# Variants of an antibody Fv against a PaaI family thioesterase

Target, a PaaI family thioesterase from Pseudomonadota: MKHPFAELIDLQLEDRAAGSSTLSLTVGAQHLNPHGVAHGAVLYALADTGMGAALYPSLEAGEICATIEIKINYFKPVSAGKVVCKTELINRGKSVANLESRLYVDQTLVAQANGNYAVFRPKRAE

Starting Fv, numbered sequentially along each chain: VH: QVQLVQSGAEVKKPGASVKVSCKAFGYTFTDSSIHWVRQAPGQGLEWVGWIYLDSKNTNYAQKFQGRVTMTRDTSISTAYMELSRLRSDDTAVYYCARDDGNRFYLDIWGQGTMVTVSS VL: DIQMTQSPSSVSASVGDRVTIACRASESVYSELNWYQQRPGKAPQLLIYAARNLQSGVPSRFSGSGSGTDFTLTINSLQPEDFATYYCQQDVEFPRTFGGGTKLEIK

Predicted complex (target, then binder):
């Protein structure tokens, strides 16, 4: 079952395991900025969602995760085609996880991101 | 049911060209990529190059730059590899292999095409 | 280019043995490491993708491990059909590169 934002931008989950994920998105007109290239936020969304997908299966019962920060580097403009985002959990500390996403078009690296996520147990209901 | 079927063996003289075909069955051809991998007799696997079947974008190993051309005909679901200025050390089995599309591994391989270059 | 080095180049073993094959990358390939099996006279077949995931139809006696630069393929309780050549391959960047292969022979 896709979440509403993923459905809005046609983001696809291709594979997920503890510590890794693969997402894809085919660039359409709705993704483009005024210059005809994919908005940076589209690639960010792939990386952010990919990091969550990679981390979530490794969580223990009662744990949740939340984004602390994500830095993304854009290497090449993307105007069309399928973007594939491969994410790997780099380090799973007690309360902080570090992840890396690599984004490809035509299997050529177009962006890279690194992120830190907090892992914690909520102290009380809601 | 999903398969790649390659053209038959070729015998060529040094300096000639060869064009090997790879026809896809049982899946949507343009949603994937084709890699070409060769294997000289008694040797390991050597990556030759790649073509994305929707856009026709290619990437070739440096040792083949200028001598290899990868193309496709989507109307007949067929990819091609052409290697020119053949020399004896191009003698090998040439495989086409399908890229998974999303995870880049080679999940379906053709049966191979023996290309022999001899005078 | 990322160089892939396999060891050993050949292994002699008996049915029922446990065999371990190593693959080292010249720089990090993360978990983007695949293993292929090639039986004599046949095309290669995918065994393991993304370092540790078994391809559909591959017996559970095969396993993969590692990340970064050092990877291992393990075959538990060898069967007659496992005598073949095994190749690792990185798919993190172009050009794709294969290890030199490990030939597994019946003792």
């Amino acid at each position: 079952m896709k979440h509403p934002f993923a459905e809005l931008i046609d983001l696809q989950l291709e594979d997920r395991a503890a510590g890794s994920s693969t997402l894809s998105l085919t660039v359409g007109a709705q993704h483009l900025n005024p210059h005809g290239v994919a908005h940076g936020a589209v690639l960010y969304a792939l990386a952010d969602t990919g990091m969550g997908a990679a981390l979530y299966p490794s969580l223990e019962a009662g744990e949740i995760c939340a984004t602390i920060e994500i830095k993304i580097n854009y290497f090449k403009p993307v105007s069309a085609g399928k973007v594939v985002c491969k994410t790997e959990l780099i380090n799973r500390g007690k309360s902080v996880a570090n992840l890396e996403s690599r984004l490809y078009v035509d299997q050529t690296l177009v962006a890279q991101a690194n992120g830190n996520y907090a892992v914690f147990r909520p102290k009380r209901a809601e | 049911q999903v398969q790649l079927v390659q053209s038959g063996a070729e015998v060529k003289k040094p300096g000639a060209s060869v064009k090997v075909s790879c026809k896809a069955f049982g899946y949507t051809f343009t949603d994937s990529s084709i890699h070409w991998v060769r294997q000289a007799p008694g040797q390991g696997l050597e990556w030759v190059g790649w073509i994305y079947l929707d856009s026709k974008n290619t990437n070739y190993a440096q040792k083949f730059q200028g001598r290899v051309t990868m193309t496709r005909d989507t109307s007949i679901s067929t990819a091609y590899m052409e290697l020119s200025r053949l020399r004896s050390d191009d003698t090998a089995v040439y495989y086409c292999a399908r890229d998974d599309g999303n995870r880049f591994y080679l999940d379906i391989w053709g049966q191979g095409t023996m290309v022999t270059v001899s005078s | 280019d990322i160089q892939m080095t396999q060891s050993p180049s050949s292994v002699s073993a008996s049915v029922g043995d446990r065999v371990t094959i190593a693959c080292r990358a010249s720089e990090s390939v993360y978990s983007e490491l695949n293993w292929y099996q090639q039986r004599p006279g046949k095309a290669p077949q995918l065994l393991i993708y993304a370092a540790r995931n078994l391809q559909s139809g591959v017996p559970s006696r095969f396993s993969g491990s590692g990340s970064g630069t050092d990877f291992t393929l393990t075959i538990n309780s060898l069967q007659p059909e496992d005598f073949a050549t095994y190749y690792c391959q990185q798919d993190v960047e172009f050009p794709r590169t294969f290890g030199g292969g490990t030939k597994l022979e019946i003792k």

All structures and binding outcomes here were predicted by computation, not measured.

## Leucine in place of heavy Ser33

The first variant put leucine in place of heavy Ser33, in CDR-H1, and its predicted grip on the target loosened greatly. The serine had only grazed target Gln107, yet with leucine the antibody could not be placed reliably on the target. A residue with little contact may still matter for being small, and leucine probably did not fit. The starting design remained the parent.

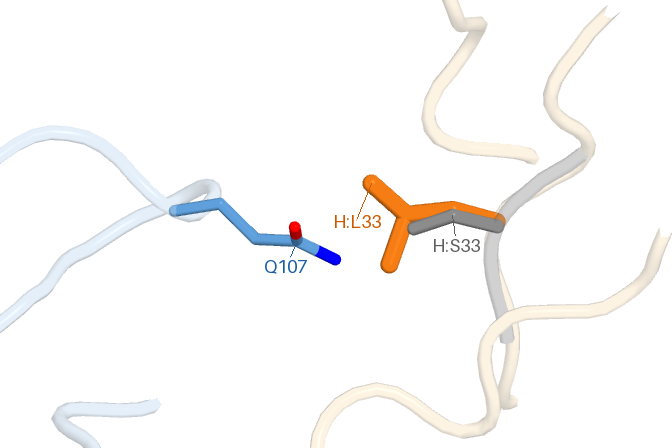
Leucine (orange) in place of heavy Ser33 (gray), overlaid on the parent's pose beside target Gln107 (blue). Only one of the repeated predictions is pictured each time, with dashes for its possible hydrogen bonds; the text follows the consensus of the predictions, so the two can differ.

## Histidine in place of light Tyr30

Histidine in place of light Tyr30, in CDR-L1, was predicted to enhance affinity over the parent. Tyrosine had rested against target Glu100 and Arg102. Histidine kept the arginine contact and hydrogen-bonded to the glutamate, suggesting that a smaller polar ring suited this charged patch. The gain came although heavy Tyr52 stopped packing against target Asp106 and the backbone of light Val92 lost its hydrogen bond to target Tyr104. This variant became the parent.

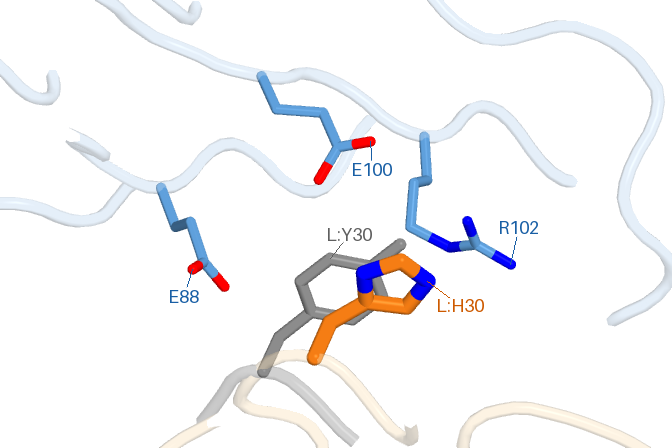
Histidine in place of light Tyr30, with target Glu88, Glu100 and Arg102.

## Proline in place of heavy Arg103

With proline in place of heavy Arg103, in CDR-H3, the complex was predicted to form far less readily. The arginine had hydrogen-bonded to the backbone of target Glu14, while its own backbone bonded to target Lys86. No dependable binding mode emerged for the variant. Proline lacks arginine's reach and charge and also constrains the backbone, so it may have disturbed both interactions.

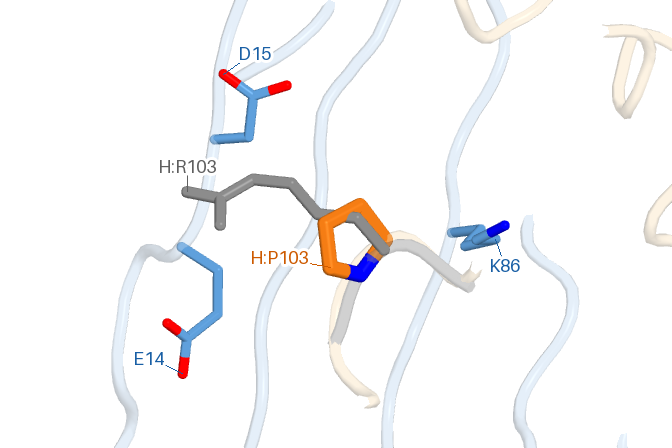
Proline in place of heavy Arg103, with target Glu14, Asp15 and Lys86.

## Glutamine in place of light Arg96

Carrying glutamine in place of light Arg96, in CDR-L3, the antibody was expected to bind far more weakly than the parent. Arginine had hydrogen-bonded to target Gln107, whereas the variant's position on the target was uncertain. Glutamine can form hydrogen bonds too, but it is shorter and may not have reached.

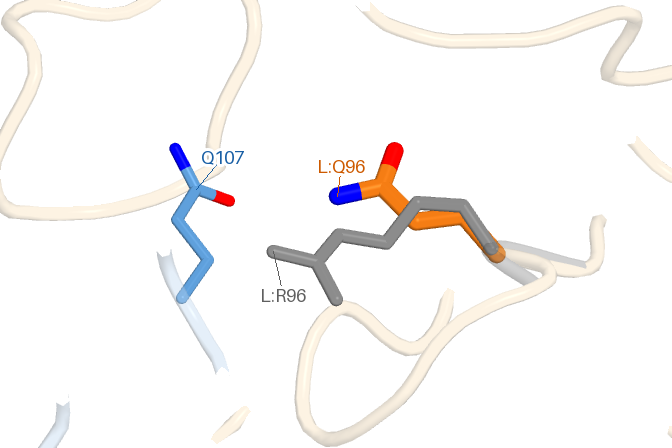
Glutamine in place of light Arg96, overlaid on the parent's pose beside target Gln107.

## Glutamine in place of heavy Phe104

Putting glutamine in place of heavy Phe104, in CDR-H3, severely compromised predicted affinity. The phenyl ring had lain against target Val84, Lys86, Tyr104 and Gln107, and without it no convincing complex was obtained. That patch offers nonpolar surface, including the carbon stem of the lysine, which a flexible amide probably covered poorly.

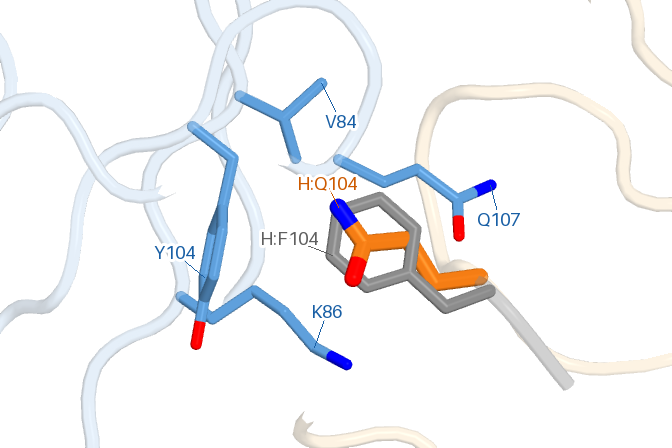
Glutamine in place of heavy Phe104, with target Val84, Lys86, Tyr104 and Gln107.

## Arginine in place of light Ser31

The antibody next received arginine in place of light Ser31, in CDR-L1, and its modelled grip loosened. Serine had hydrogen-bonded to target Glu88 through both its backbone and its hydroxyl. Arginine exchanged these bonds for packing and a salt bridge with the same glutamate. Pairing opposite charges looks attractive, but an exposed salt bridge on a long, mobile side chain may have been worth less than the compact bonds it replaced.

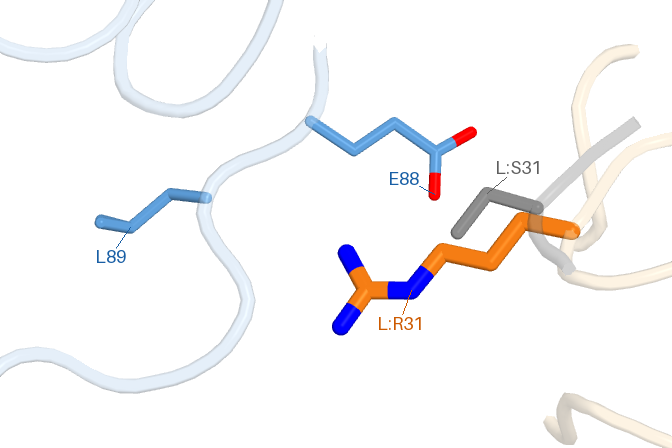
Arginine in place of light Ser31, with target Glu88 and Leu89.

## Lysine in place of heavy Ser33

Lysine in place of heavy Ser33 was predicted to reduce affinity sharply relative to the parent. Serine's glancing contact with target Gln107 gave way to a complex too uncertain to interpret. Since charged lysine fared like nonpolar leucine, their shared bulk was the likelier cause.

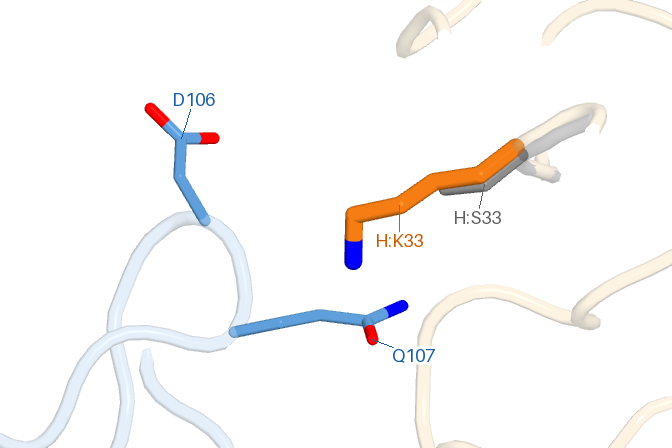
Lysine in place of heavy Ser33, overlaid on the parent's pose beside target Asp106 and Gln107.

## Threonine in place of heavy Phe104

With threonine in place of heavy Phe104, the complex was expected to form much less readily. The variant had no well-defined placement on the target. Threonine was probably too short to span the surface from target Val84 to Gln107 that the ring had covered.

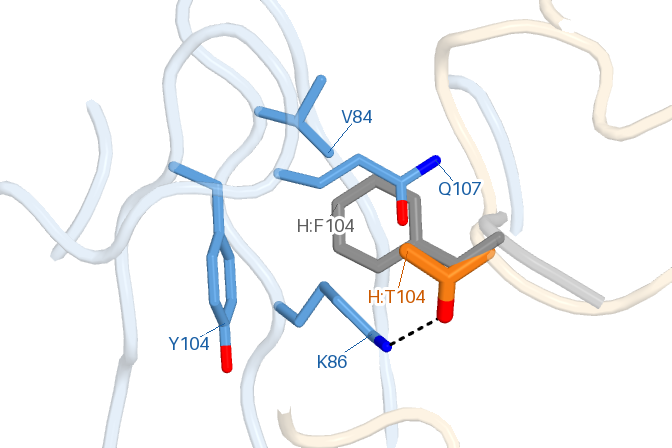
Threonine in place of heavy Phe104, with target Val84, Lys86, Tyr104 and Gln107.

## Threonine in place of light Arg96

Carrying threonine in place of light Arg96, the antibody had a far weaker computed interaction than the parent. The arginine that bonded to target Gln107 was gone, and no trustworthy arrangement remained. Together with the glutamine variant, this suggested that polarity alone was insufficient and that arginine's length or charge mattered.

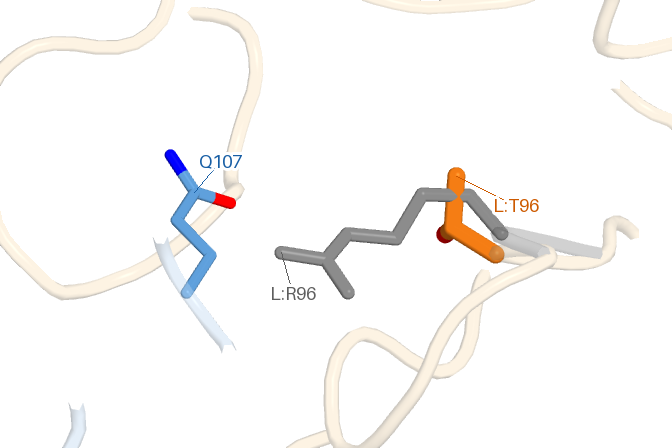
Threonine in place of light Arg96, overlaid on the parent's pose beside target Gln107.

## Methionine in place of heavy Asn102

Putting methionine in place of heavy Asn102, in CDR-H3, lowered predicted affinity. Asparagine had hydrogen-bonded to target Glu14 and Lys82 and packed against the glutamate. Methionine gave up those bonds and lay against target Glu14 and Val84, while heavy Phe104 lost its own contact with that valine. The long side chain may have intruded on the ring's space.

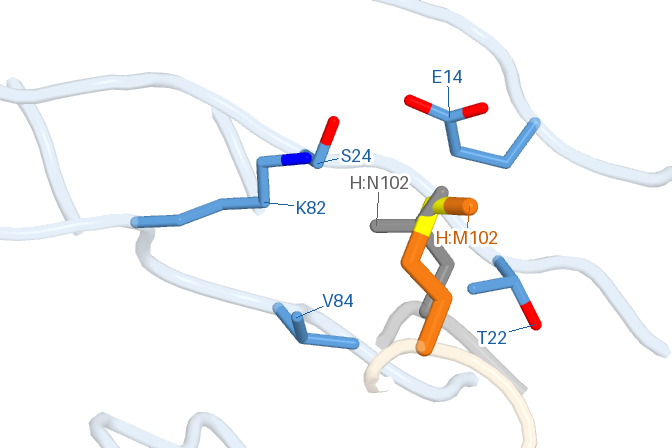
Methionine in place of heavy Asn102, with target Glu14, Thr22, Ser24, Lys82 and Val84.

## Valine in place of heavy Asn102

The antibody next received valine in place of heavy Asn102, and its predicted grip tightened. Like methionine, valine traded the hydrogen bonds for packing against target Glu14 and Val84, but heavy Phe104 kept its contacts. The bonds were apparently dispensable, and a compact nonpolar group seemed to fit without crowding the ring. This variant, which retained light His30, became the parent.

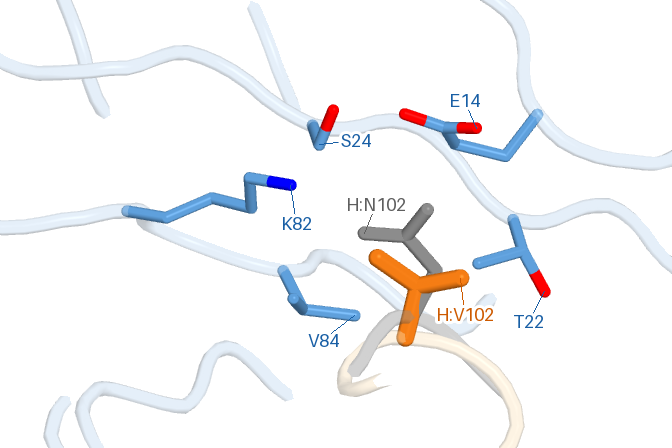
Valine in place of heavy Asn102, with target Glu14, Thr22, Ser24, Lys82 and Val84.

## Asparagine in place of heavy Tyr52

Asparagine in place of heavy Tyr52, in CDR-H2, was predicted to raise affinity above the parent's. By this stage the tyrosine only brushed target Asp106, whereas asparagine hydrogen-bonded to it. A short amide donor probably suited this loop carboxylate better than a bulky ring did. The mutation was carried forward.

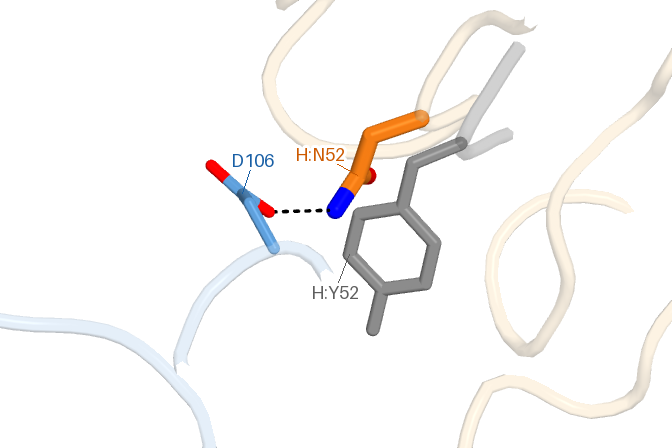
Asparagine in place of heavy Tyr52, with target Asp106.

## Valine in place of heavy Phe104

With valine in place of heavy Phe104, the complex was predicted to form far less readily. Valine still touched target Gln107 but no longer reached target Val84, Lys86 or Tyr104, and heavy Trp50 lost its packing against target Gln107. Nonpolar character alone was evidently insufficient, and every replacement here pointed to a need for the ring's broad surface.

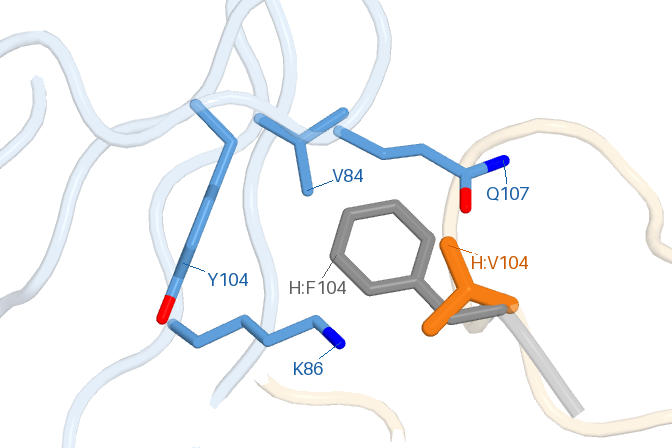
Valine in place of heavy Phe104, with target Val84, Lys86, Tyr104 and Gln107.

## Histidine in place of heavy Asp99

Carrying histidine in place of heavy Asp99, in CDR-H3, the antibody was expected to bind much more weakly than the parent. Both residues hydrogen-bonded to target Gln107, and histidine added packing against it, so the contacts did not explain the loss. Aspartate's charge or small size may have helped shape the loop.

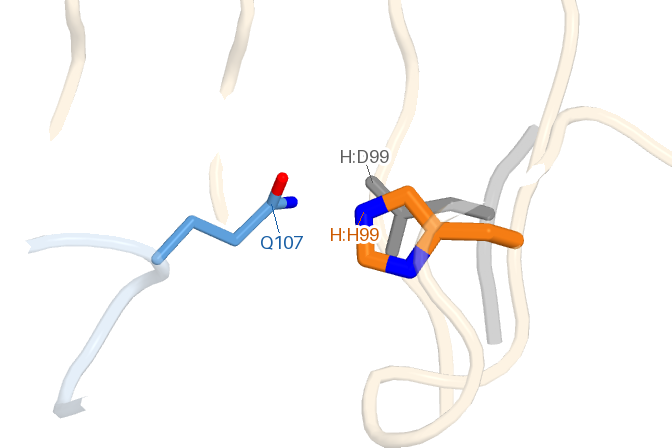
Histidine in place of heavy Asp99, with target Gln107.

## The final design

The best design combined histidine in place of light Tyr30, valine in place of heavy Asn102 and asparagine in place of heavy Tyr52. It was predicted to bind far better than the start, with moderate confidence in the modelled interface. Some contacts shifted along the way: light His30 finally kept only its packing against target Arg102, and heavy Val102 only that against target Glu14.

Final Fv: VH: QVQLVQSGAEVKKPGASVKVSCKAFGYTFTDSSIHWVRQAPGQGLEWVGWINLDSKNTNYAQKFQGRVTMTRDTSISTAYMELSRLRSDDTAVYYCARDDGVRFYLDIWGQGTMVTVSS VL: DIQMTQSPSSVSASVGDRVTIACRASESVHSELNWYQQRPGKAPQLLIYAARNLQSGVPSRFSGSGSGTDFTLTINSLQPEDFATYYCQQDVEFPRTFGGGTKLEIK

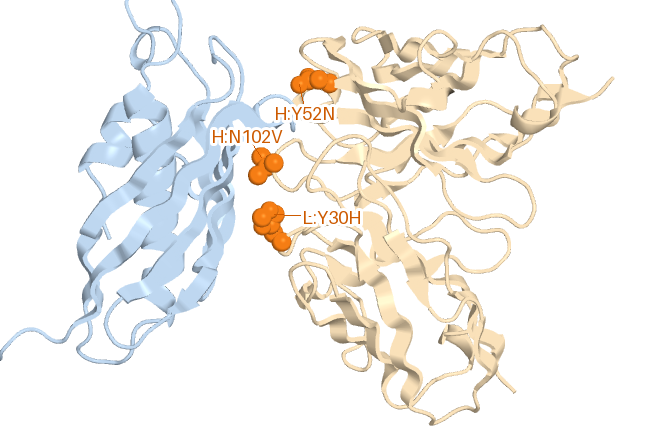
The whole final complex, with the target pale blue, the antibody pale orange and the mutated side chains as orange spheres.

## What this target wants from a binder

The predictions favored a broad aromatic ring at heavy 104, covering target Val84, Lys86, Tyr104 and Gln107. In the target's loop, Gln107 took hydrogen bonds from heavy Asp99 and light Arg96, with heavy Trp50 and light Phe94 packed against it, while Asp106 paired with short amides at heavy 52 and 57.

Along the strands, the favored design matched charges, with heavy Arg103 against target Glu14 and Asp15, and light Glu32, which was never varied, against target Lys86 and Arg102. Histidine was preferred at light 30, serine at light 31 and a compact nonpolar residue at heavy 102.

The predictions disfavored bulk at heavy 33, histidine at heavy 99, methionine at heavy 102, proline at heavy 103, loss of the ring at heavy 104, arginine at light 31 and shorter neutral side chains at light 96.